# Reading a two-helix minibinder against a Helcococcus histidine kinase

## The site and the starting helices

The target is a histidine kinase from Helcococcus, possibly just one domain of it. Histidine kinases are proteins that bacteria use to sense and relay signals.

Target sequence: MGILFNKNEEVRTAVKNNFSTDKDYLIVSKYNSTSKSLLKMLISNLWGIYSSSRTFILYFNVDGIYIKEISTSMKSKFNYHSWSDIKNFKSDDKGNKAIISFNYLQKEHSYEVPFDNTKYLKDNKKRYYELNEKDFYM

The site combines a greasy helical patch (L39, I43, L46, W47, Y50) with many positive charges (K30, K36, K40, R54, K75, K77, K107). Around these sit the polar loop S71 to S76 and a strand edge, N79 to H81, with Y104 nearby. E69 is the one acidic residue in the site.

The binder is an 85-residue minibinder that uses two helices.

Starting design: NEEYEEERREILEEYLEQMKKLTALYIAIVALIFALAAALSAAGPPGAEEIANELLSEVYEMYQEFSDDLRDDFEEQLENLDRRN

Predicted complex (target, then binder):
Amino acid sequence: MGILFNKNEEVRTAVKNNFSTDKDYLIVSKYNSTSKSLLKMLISNLWGIYSSSRTFILYFNVDGIYIKEISTSMKSKFNYHSWSDIKNFKSDDKGNKAIISFNYLQKEHSYEVPFDNTKYLKDNKKRYYELNEKDFYM
Amino acid sequence: NEEYEEERREILEEYLEQMKKLTALYIAIVALIFALAAALSAAGPPGAEEIANELLSEVYEMYQEFSDDLRDDFEEQLENLDRRN
Repeated sequence: MGILFNKNEEVRTAVKNNFSTDKDYLIVSKYNSTSKSLLKMLISNLWGIYSSSRTFILYFNVDGIYIKEISTSMKSKFNYHSWSDIKNFKSDDKGNKAIISFNYLQKEHSYEVPFDNTKYLKDNKKRYYELNEKDFYM
Repeated sequence: NEEYEEERREILEEYLEQMKKLTALYIAIVALIFALAAALSAAGPPGAEEIANELLSEVYEMYQEFSDDLRDDFEEQLENLDRRN
């Protein structure tokens, strides 16, 4: 029954069954105040700043992807992710950045590649296009 | 061996450091929400408590999502280490 179900038709049927009419009803949603919406946007931005502060190195070769988080220190090792264990690899060029995503053993990985030419990100855009031309060694 | 134990300790230390940063941010946001709720209650507009409770719930859910992500990464690093040894 759920797959043949239509929400508008379900509401109409419910009104008709309870009141013997399909008129004089409204389908509504809650209204969000402007101040409530502004606070939600501010909090979402703070979480977004935290999320973007997690920094990783992705290294690509014929064997797979080596990933190292450098957010807190440079002490961690690169974690190897074999191409045979990677599914749904995608690279999406947004113009001012790219999004790289894939599933590793059913765990989702999603990364933003900034194309900003700041000092430590220099040549990131160039390396991205060079890797993309090689299909990331897949 | 000694190298394995050192690397295992470094993975744990990184996880704990990142959890501290995430938790500190969570506490700061919660404190901000309480401060705003107190200011709004003093100013008199109705509904300040309900708005604050909704925001606290959303912040906690996001905190749990980021916490789960950190734990998953920590577990993946340990699995990688074990495969090397």

In helix 1, L22, L25, Y26 and I29 covered W47, and I33 reached I43. In helix 2, V59, M62, Y63 and F66 met W47 from their own side, while acidic residues paired with K40, R54 and K107. Every structure and every verdict below comes from computation, with binding judged from a score on the modelled interface; nothing was measured.

## The charged edge: K40, R54 and K107

Step 1 combined two substitutions in helix 2, E54F and E76D. Annotation for the pair: predicted affinity-neutral, so the baseline stayed put. E54 had a salt bridge with the target's K40; F54 gave that up and leaned on L39. D76 kept its salt bridge with K107 and its contact with Y104 but lost the hydrogen bond to H81. The D69 salt bridge with R54 also vanished from the model. Perhaps the greasy contact at L39 made up for some lost polar ones, but the pair can't be separated.

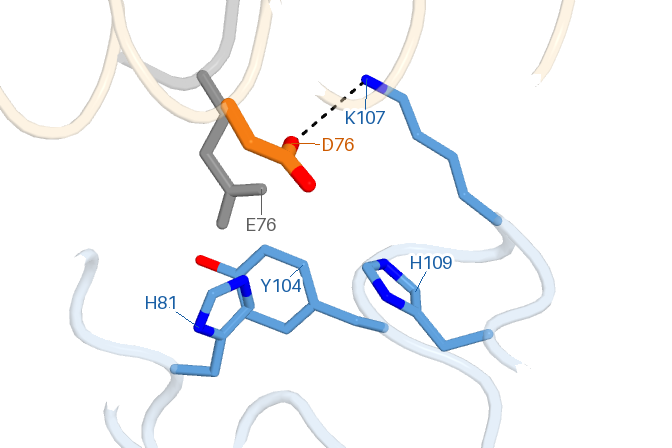
Close-up of E76D, with the old side chain gray, the new one orange and target residues H81, Y104, K107 and H109 blue. The close-ups each come from a single predicted structure, whose polar contacts are dashed; the discussion ignores those that don't recur across predictions.

Step 2 was D69F, also in helix 2. As for this one, the binder was predicted to end up binding worse, and the substitution was dropped. D69 had a salt bridge with the target's R54. The model could not place F69 reliably. The likely reason is charge: phenylalanine has none to offer an arginine.

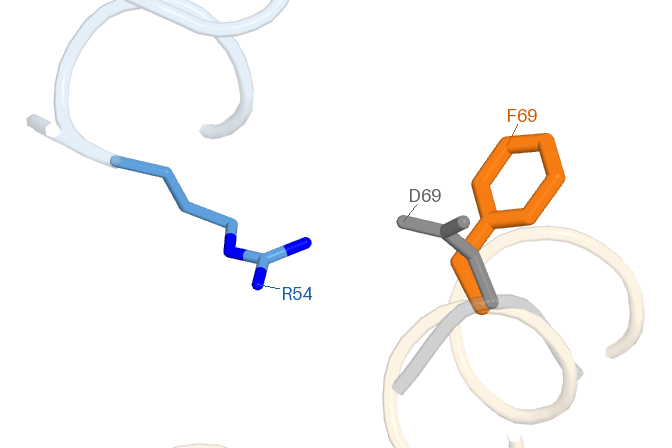
Close-up of D69F beside target residue R54.

## Helix 1 and the W47 patch

Step 3 brought E14Q and I29V in helix 1 together with F66E in helix 2. The triple vs. the baseline: predicted equivalent, so it was not kept. E14 had sat near the target's E69, two negatives side by side; Q14 hydrogen-bonded S76 instead. V29 still touched W47 but no longer L46. E66 lost F66's contacts with Y50 and S51, kept W47 and gained a hydrogen bond to N32. Gains and losses may have cancelled, though the model can't say which substitution did what.

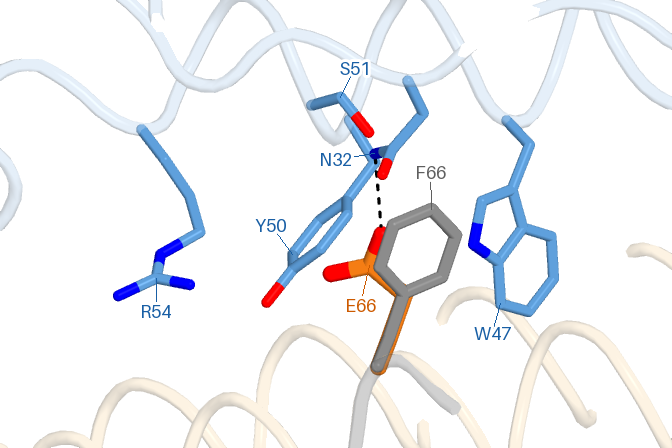
Close-up of F66E with target residues N32, W47, Y50, S51 and R54.

Step 4 tested E14R by itself. With it, binding was predicted to hold steady, and the baseline was unchanged. R14 removed the like-charge clash with E69, yet no salt bridge to E69 appeared; the new side chain lay against S76. The charge swap seems to have bought little because no new ion pair formed.

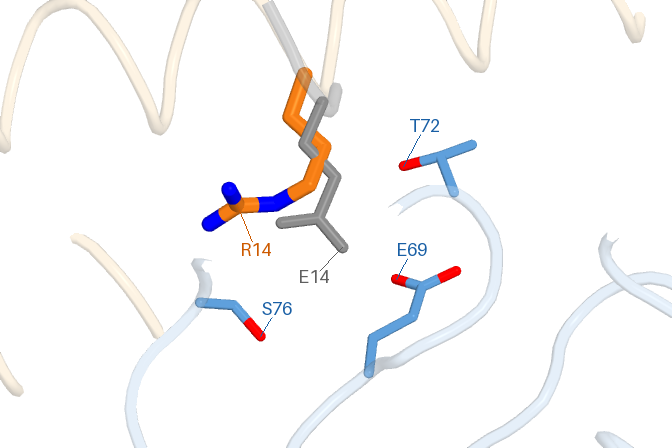
Close-up of E14R with target residues E69, T72 and S76.

Step 5 was L25F, in the middle of helix 1. According to the prediction, this variant binds the target better than the baseline, so it was carried forward. L25 touched W47 and Y50; F25 touched both and added I49. A contact between D72 and K107 dropped out elsewhere. The plausible reason is that a larger, aromatic side chain covers more of this greasy, aromatic patch.

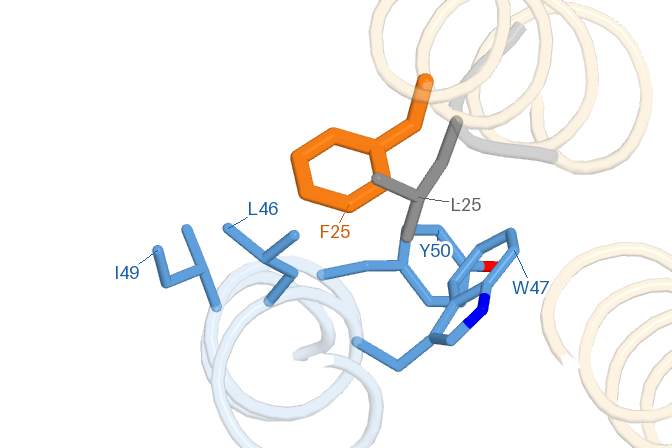
Close-up of L25F with target residues L46, W47, I49 and Y50.

## The T72 loop, E69 and K77

Step 6 paired Q18Y in helix 1 with D69W in helix 2. Quick pass: the prediction has the pair hurting binding badly, and it was discarded. Q18 had hydrogen-bonded E69 and rested against T72, while D69 held salt bridges with K30 and R54. Neither new aromatic had a dependable position in the model. Losing the charge at 69 fits the result of D69F, but Q18Y may share the blame.

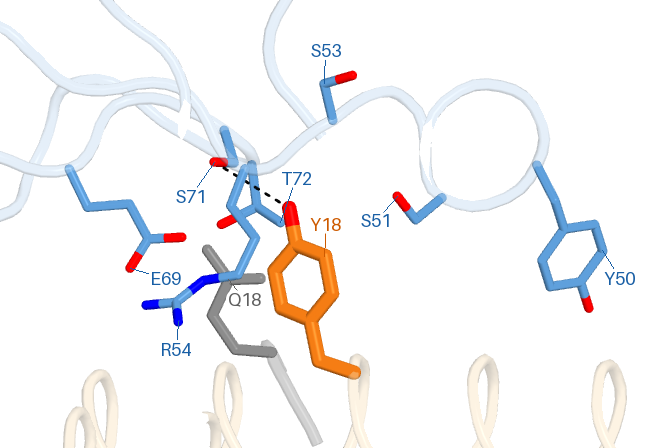
Close-up of Q18Y with target residues Y50, S51, S53, R54, E69, S71 and T72.

Step 7 combined E14Q, L70M and D73T. Annotation for the triple: predicted affinity-reducing, so the baseline stood. E14 and L70 had made only faint contacts, whereas D73 had a salt bridge with R54. All three replacements were poorly defined in the model. The lost negative charge at 73 is a reasonable suspect, since threonine can't pair with an arginine, but nothing here isolates it.

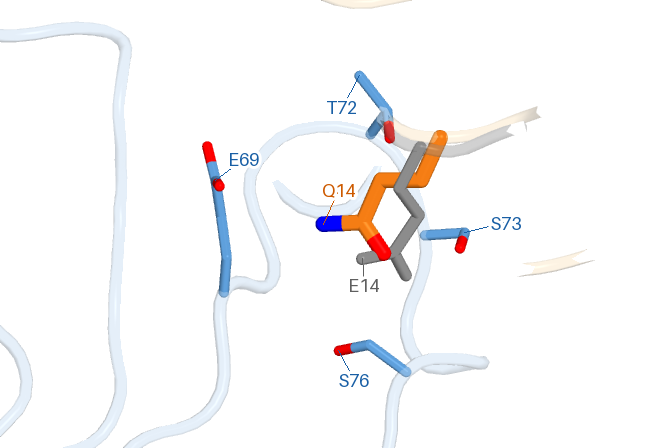
Close-up of E14Q with target residues E69, T72, S73 and S76.

Step 8 combined E7D and K21R in helix 1 with M62Q in helix 2. As for this triple, the binder was predicted to end up binding better, and all three became part of the baseline. E7 had only lain along K77; D7 formed a salt bridge with it, and E3 gained one too. K21 had scarcely met the target, while R21 settled against T72. Q62 stayed on W47, as M62 had. The extra ion pairs at K77 may explain the gain, although the three substitutions were never separated.

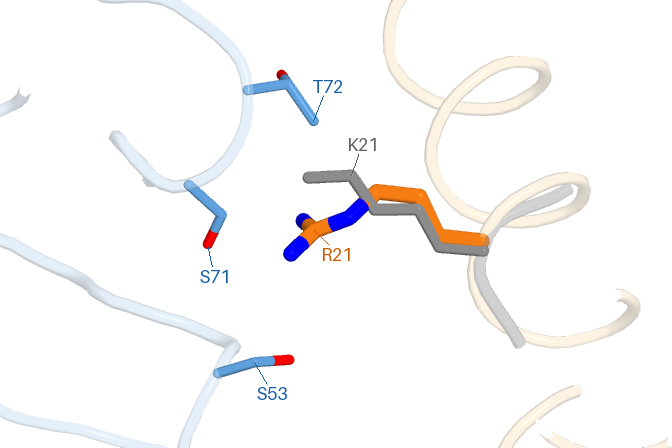
Close-up of K21R with target residues S53, S71 and T72.

## The N79–Y80 strand edge

Step 9 paired L22I in helix 1 with N80I near the end of helix 2. The pair vs. the baseline: predicted weaker, and it was rejected. I22 kept L22's contacts with W47 and Y50. N80 had touched N79 and used its side chain to hydrogen-bond the backbone of the target's Y80. I80 lost that bond but spread over N79, H81 and Y104. Q62 also gained a hydrogen bond to S44, and D73 a salt bridge with K30. The lost bond at Y80 may matter, but the contacts alone don't settle it.

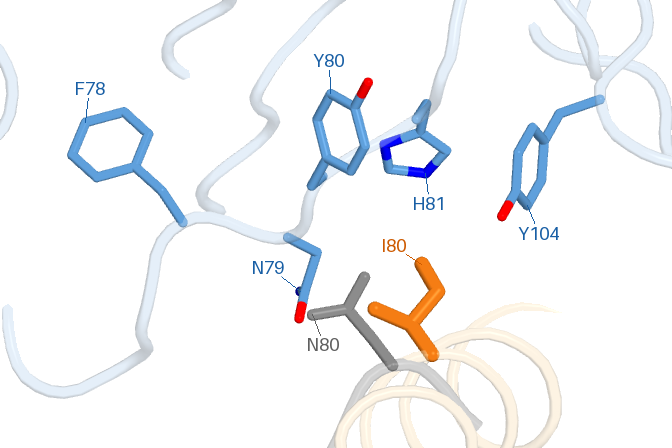
Close-up of N80I with target residues F78, N79, Y80, H81 and Y104.

Step 10 put D69S, N80R and R84Y together, all in helix 2. With them, binding was predicted to weaken sharply, so the baseline remained. D69 had salt bridges with K30, R54 and K107; S69 kept only a slight brush with K107. R80 retained the hydrogen bond to Y80's backbone but not the contact with N79, and Y84 found no lasting partner. Swapping an acid for a neutral serine amid three positive residues probably hurt, though the other two changes came along with it.

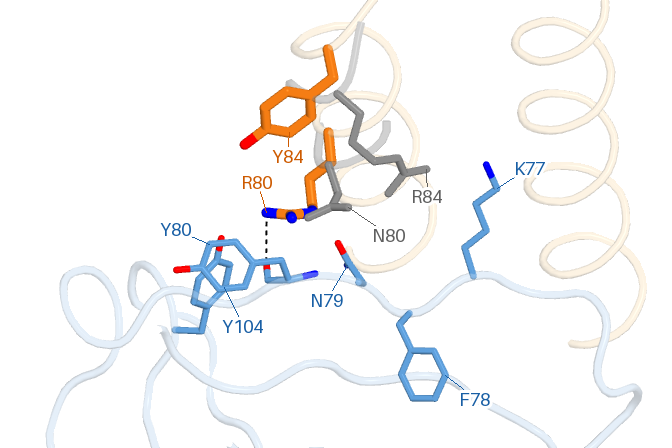
Close-up of N80R and R84Y with target residues K77, F78, N79, Y80 and Y104.

## Helix 2 over W47, and the helix ends

Step 11 was F66H alone. According to the prediction, this variant binds the target far worse than the baseline, and F66 was retained. F66 had covered N32, W47 and Y50, and H66 had no reliable placement in the model. Histidine is more polar than phenylalanine, which may suit this greasy spot less well.

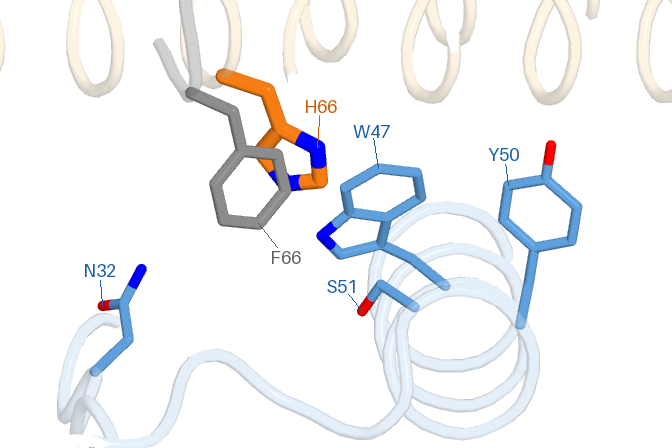
Close-up of F66H with target residues N32, W47, Y50 and S51.

Step 12 was A37T, near the end of helix 1. Quick pass: it seems binding-neutral by prediction, and the baseline did not move. Neither A37 nor T37 made steady contact with the target, which would explain the flat result.

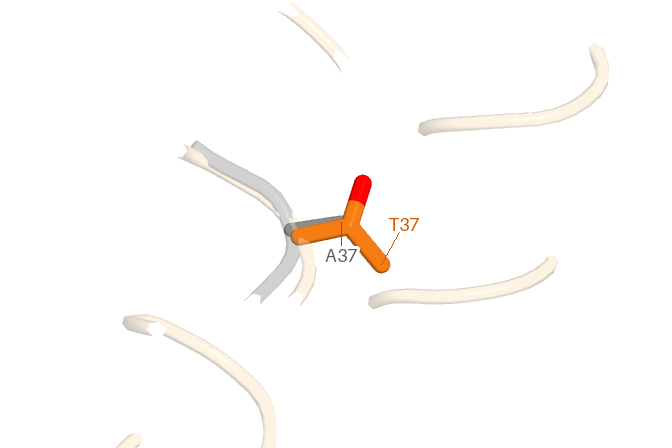
Close-up of A37T, with no target residue close enough to be drawn.

Step 13 was R21F, in helix 1. Annotation: predicted affinity-neutral, so R21 stayed. R21 had rested on T72; F21 moved its contact to Y50. E14 lost a hydrogen bond to T72, while the backbone of V59 gained one to W47. An aromatic contact may simply have replaced a polar one of similar worth.

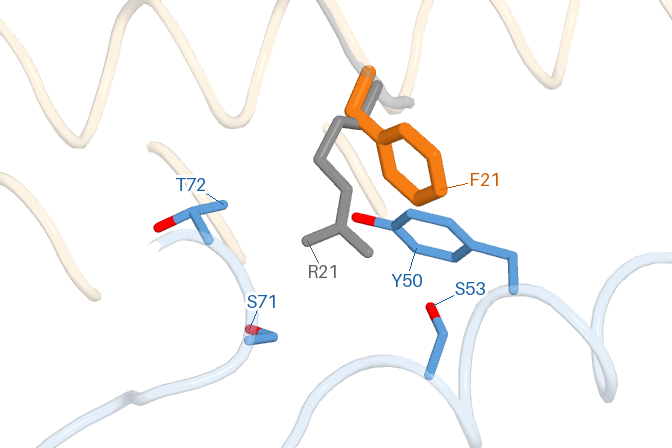
Close-up of R21F with target residues Y50, S53, S71 and T72.

Step 14 was E76R, in helix 2. As for this one, the binder was predicted to end up binding about as well as before, and E76 was kept. E76 had hydrogen-bonded H81 and H109 and touched Y104. R76 held on to H81 and Y104, added N79 and lost H109. Elsewhere, D72 gained a salt bridge with K107, while E3 lost its own with K77. The reversed charge seems tolerable because much of the local contact survived.

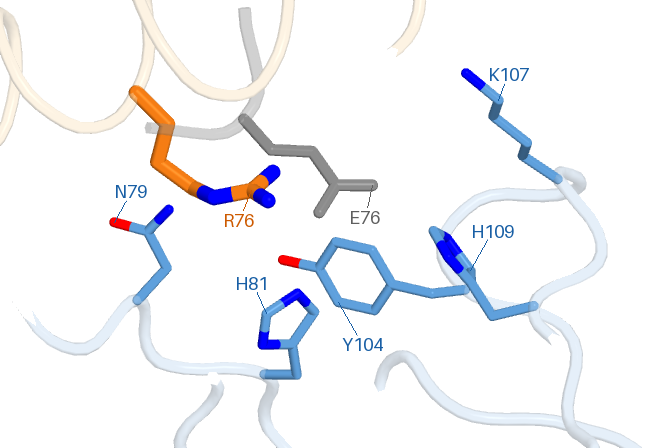
Close-up of E76R with target residues N79, H81, Y104, K107 and H109.

Step 15 was D72E, also in helix 2. The variant vs. the baseline: predicted equivalent, so D72 remained. Both side chains lay against K107, and both carry the same negative charge, which probably accounts for the tie.

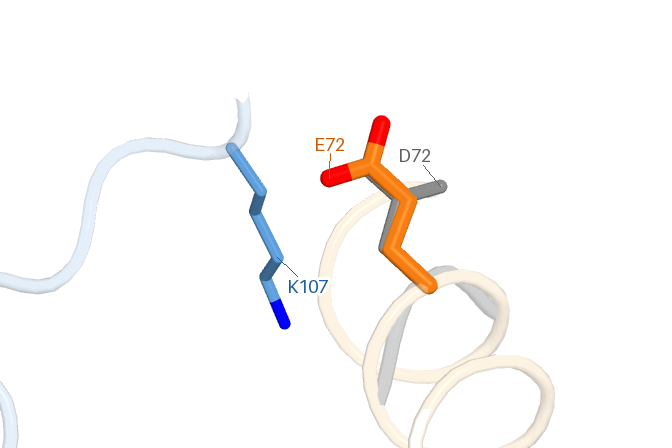
Close-up of D72E with target residue K107.

Step 16 was Y63M, in the part of helix 2 facing W47. With it, binding was predicted to weaken, and Y63 was kept. Y63 had sat against W47; M63 lost that contact and only grazed I43. E3 also lost its salt bridge with K77. The missing aromatic contact with W47 is the likeliest cost.

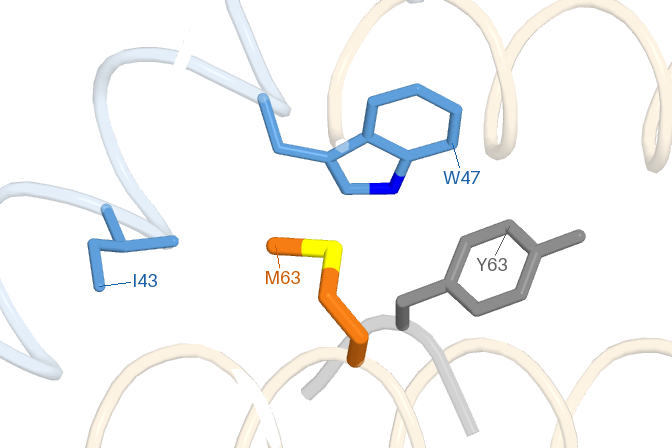
Close-up of Y63M with target residues I43 and W47.

Step 17 was V59A, one turn earlier in helix 2. According to the prediction, this variant binds the target better than the baseline, and it was carried forward. V59 had touched I43 and W47 with its side chain. At A59, the backbone hydrogen-bonded W47 instead, I33 came into contact with I43, and Q62 hydrogen-bonded S44. E3's salt bridge with K77 was lost. Perhaps the smaller side chain left room for its neighbours.

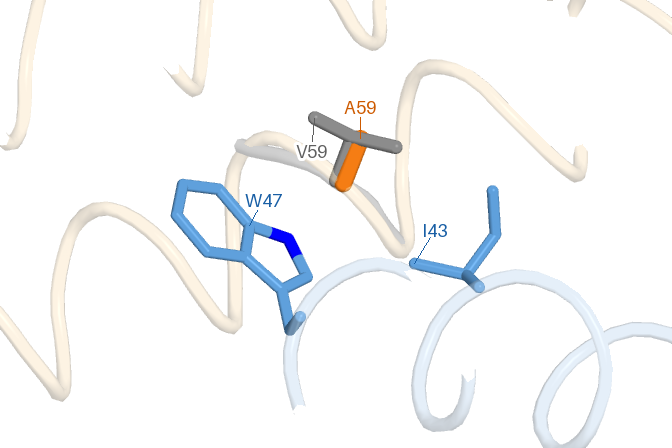
Close-up of V59A with target residues I43 and W47.

Step 18 paired E10I in helix 1 with F66H in helix 2. Quick pass: the pair seems to help binding, again by prediction, and it was carried forward. E10 had hardly met K75, whereas I10 lay against K75 and S76. This time H66 was placed with contacts to W47 and Y50, though without F66's contacts with N32 and S51. E3 regained its salt bridge with K77, and E58 reached K36. F66H alone had failed before V59A was in place, so its effect appears to depend on context; whether A59 or I10 made the difference is untested.

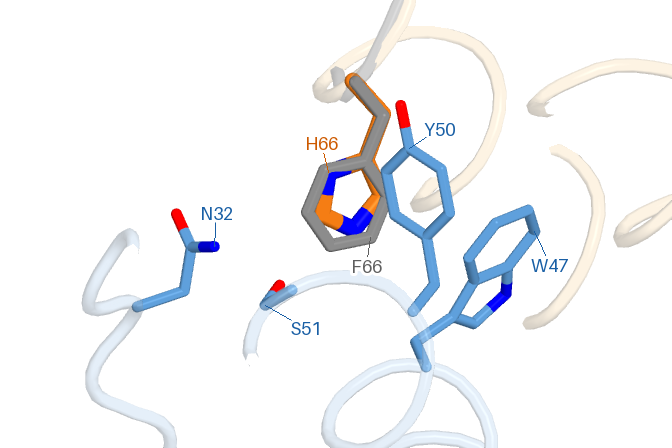
Close-up of F66H with target residues N32, W47, Y50 and S51.

## The overall best design

The product of step 18 is the overall best, predicted to bind far better than the starting design. It carries E7D, E10I, K21R, L25F, V59A, M62Q and F66H.

Final design: NEEYEEDRRIILEEYLEQMKRLTAFYIAIVALIFALAAALSAAGPPGAEEIANELLSEAYEQYQEHSDDLRDDFEEQLENLDRRN

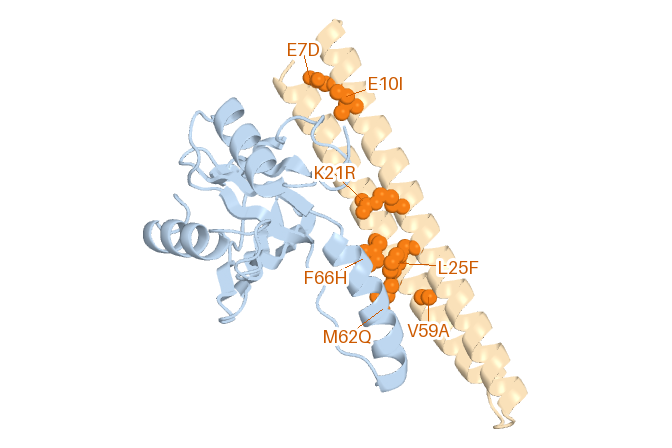
The whole final complex, target pale blue and binder pale orange, with the side chains that differ from the start shown as orange spheres.

## What this target wants from a binder

The predictions favor broad, largely greasy cover over W47 and Y50. Position 25 wants a large aromatic, and position 63 is better as tyrosine than methionine. Position 59 favors a small alanine. Position 66 is harder to call: histidine fared badly alone and well alongside I10 on the A59 background, so it should be judged together with its neighbours.

Around that core, the predictions favor acids facing the lysines and arginines. D69 is the clearest case: phenylalanine alone weakened predicted binding, and the groups containing tryptophan or serine did much worse. D73 probably deserves the same care, though it was only changed within a group. D7 and E3 suit K77, but E3's salt bridge came and went between models.

N80 is worth keeping for its bond to Y80's backbone, with the caveat that both replacements arrived in company. Positions 14, 21, 72 and 76 look forgiving, since single substitutions there changed little. The main things to avoid are removing the negative charge at 69 and giving up aromatic contact with W47 at 63.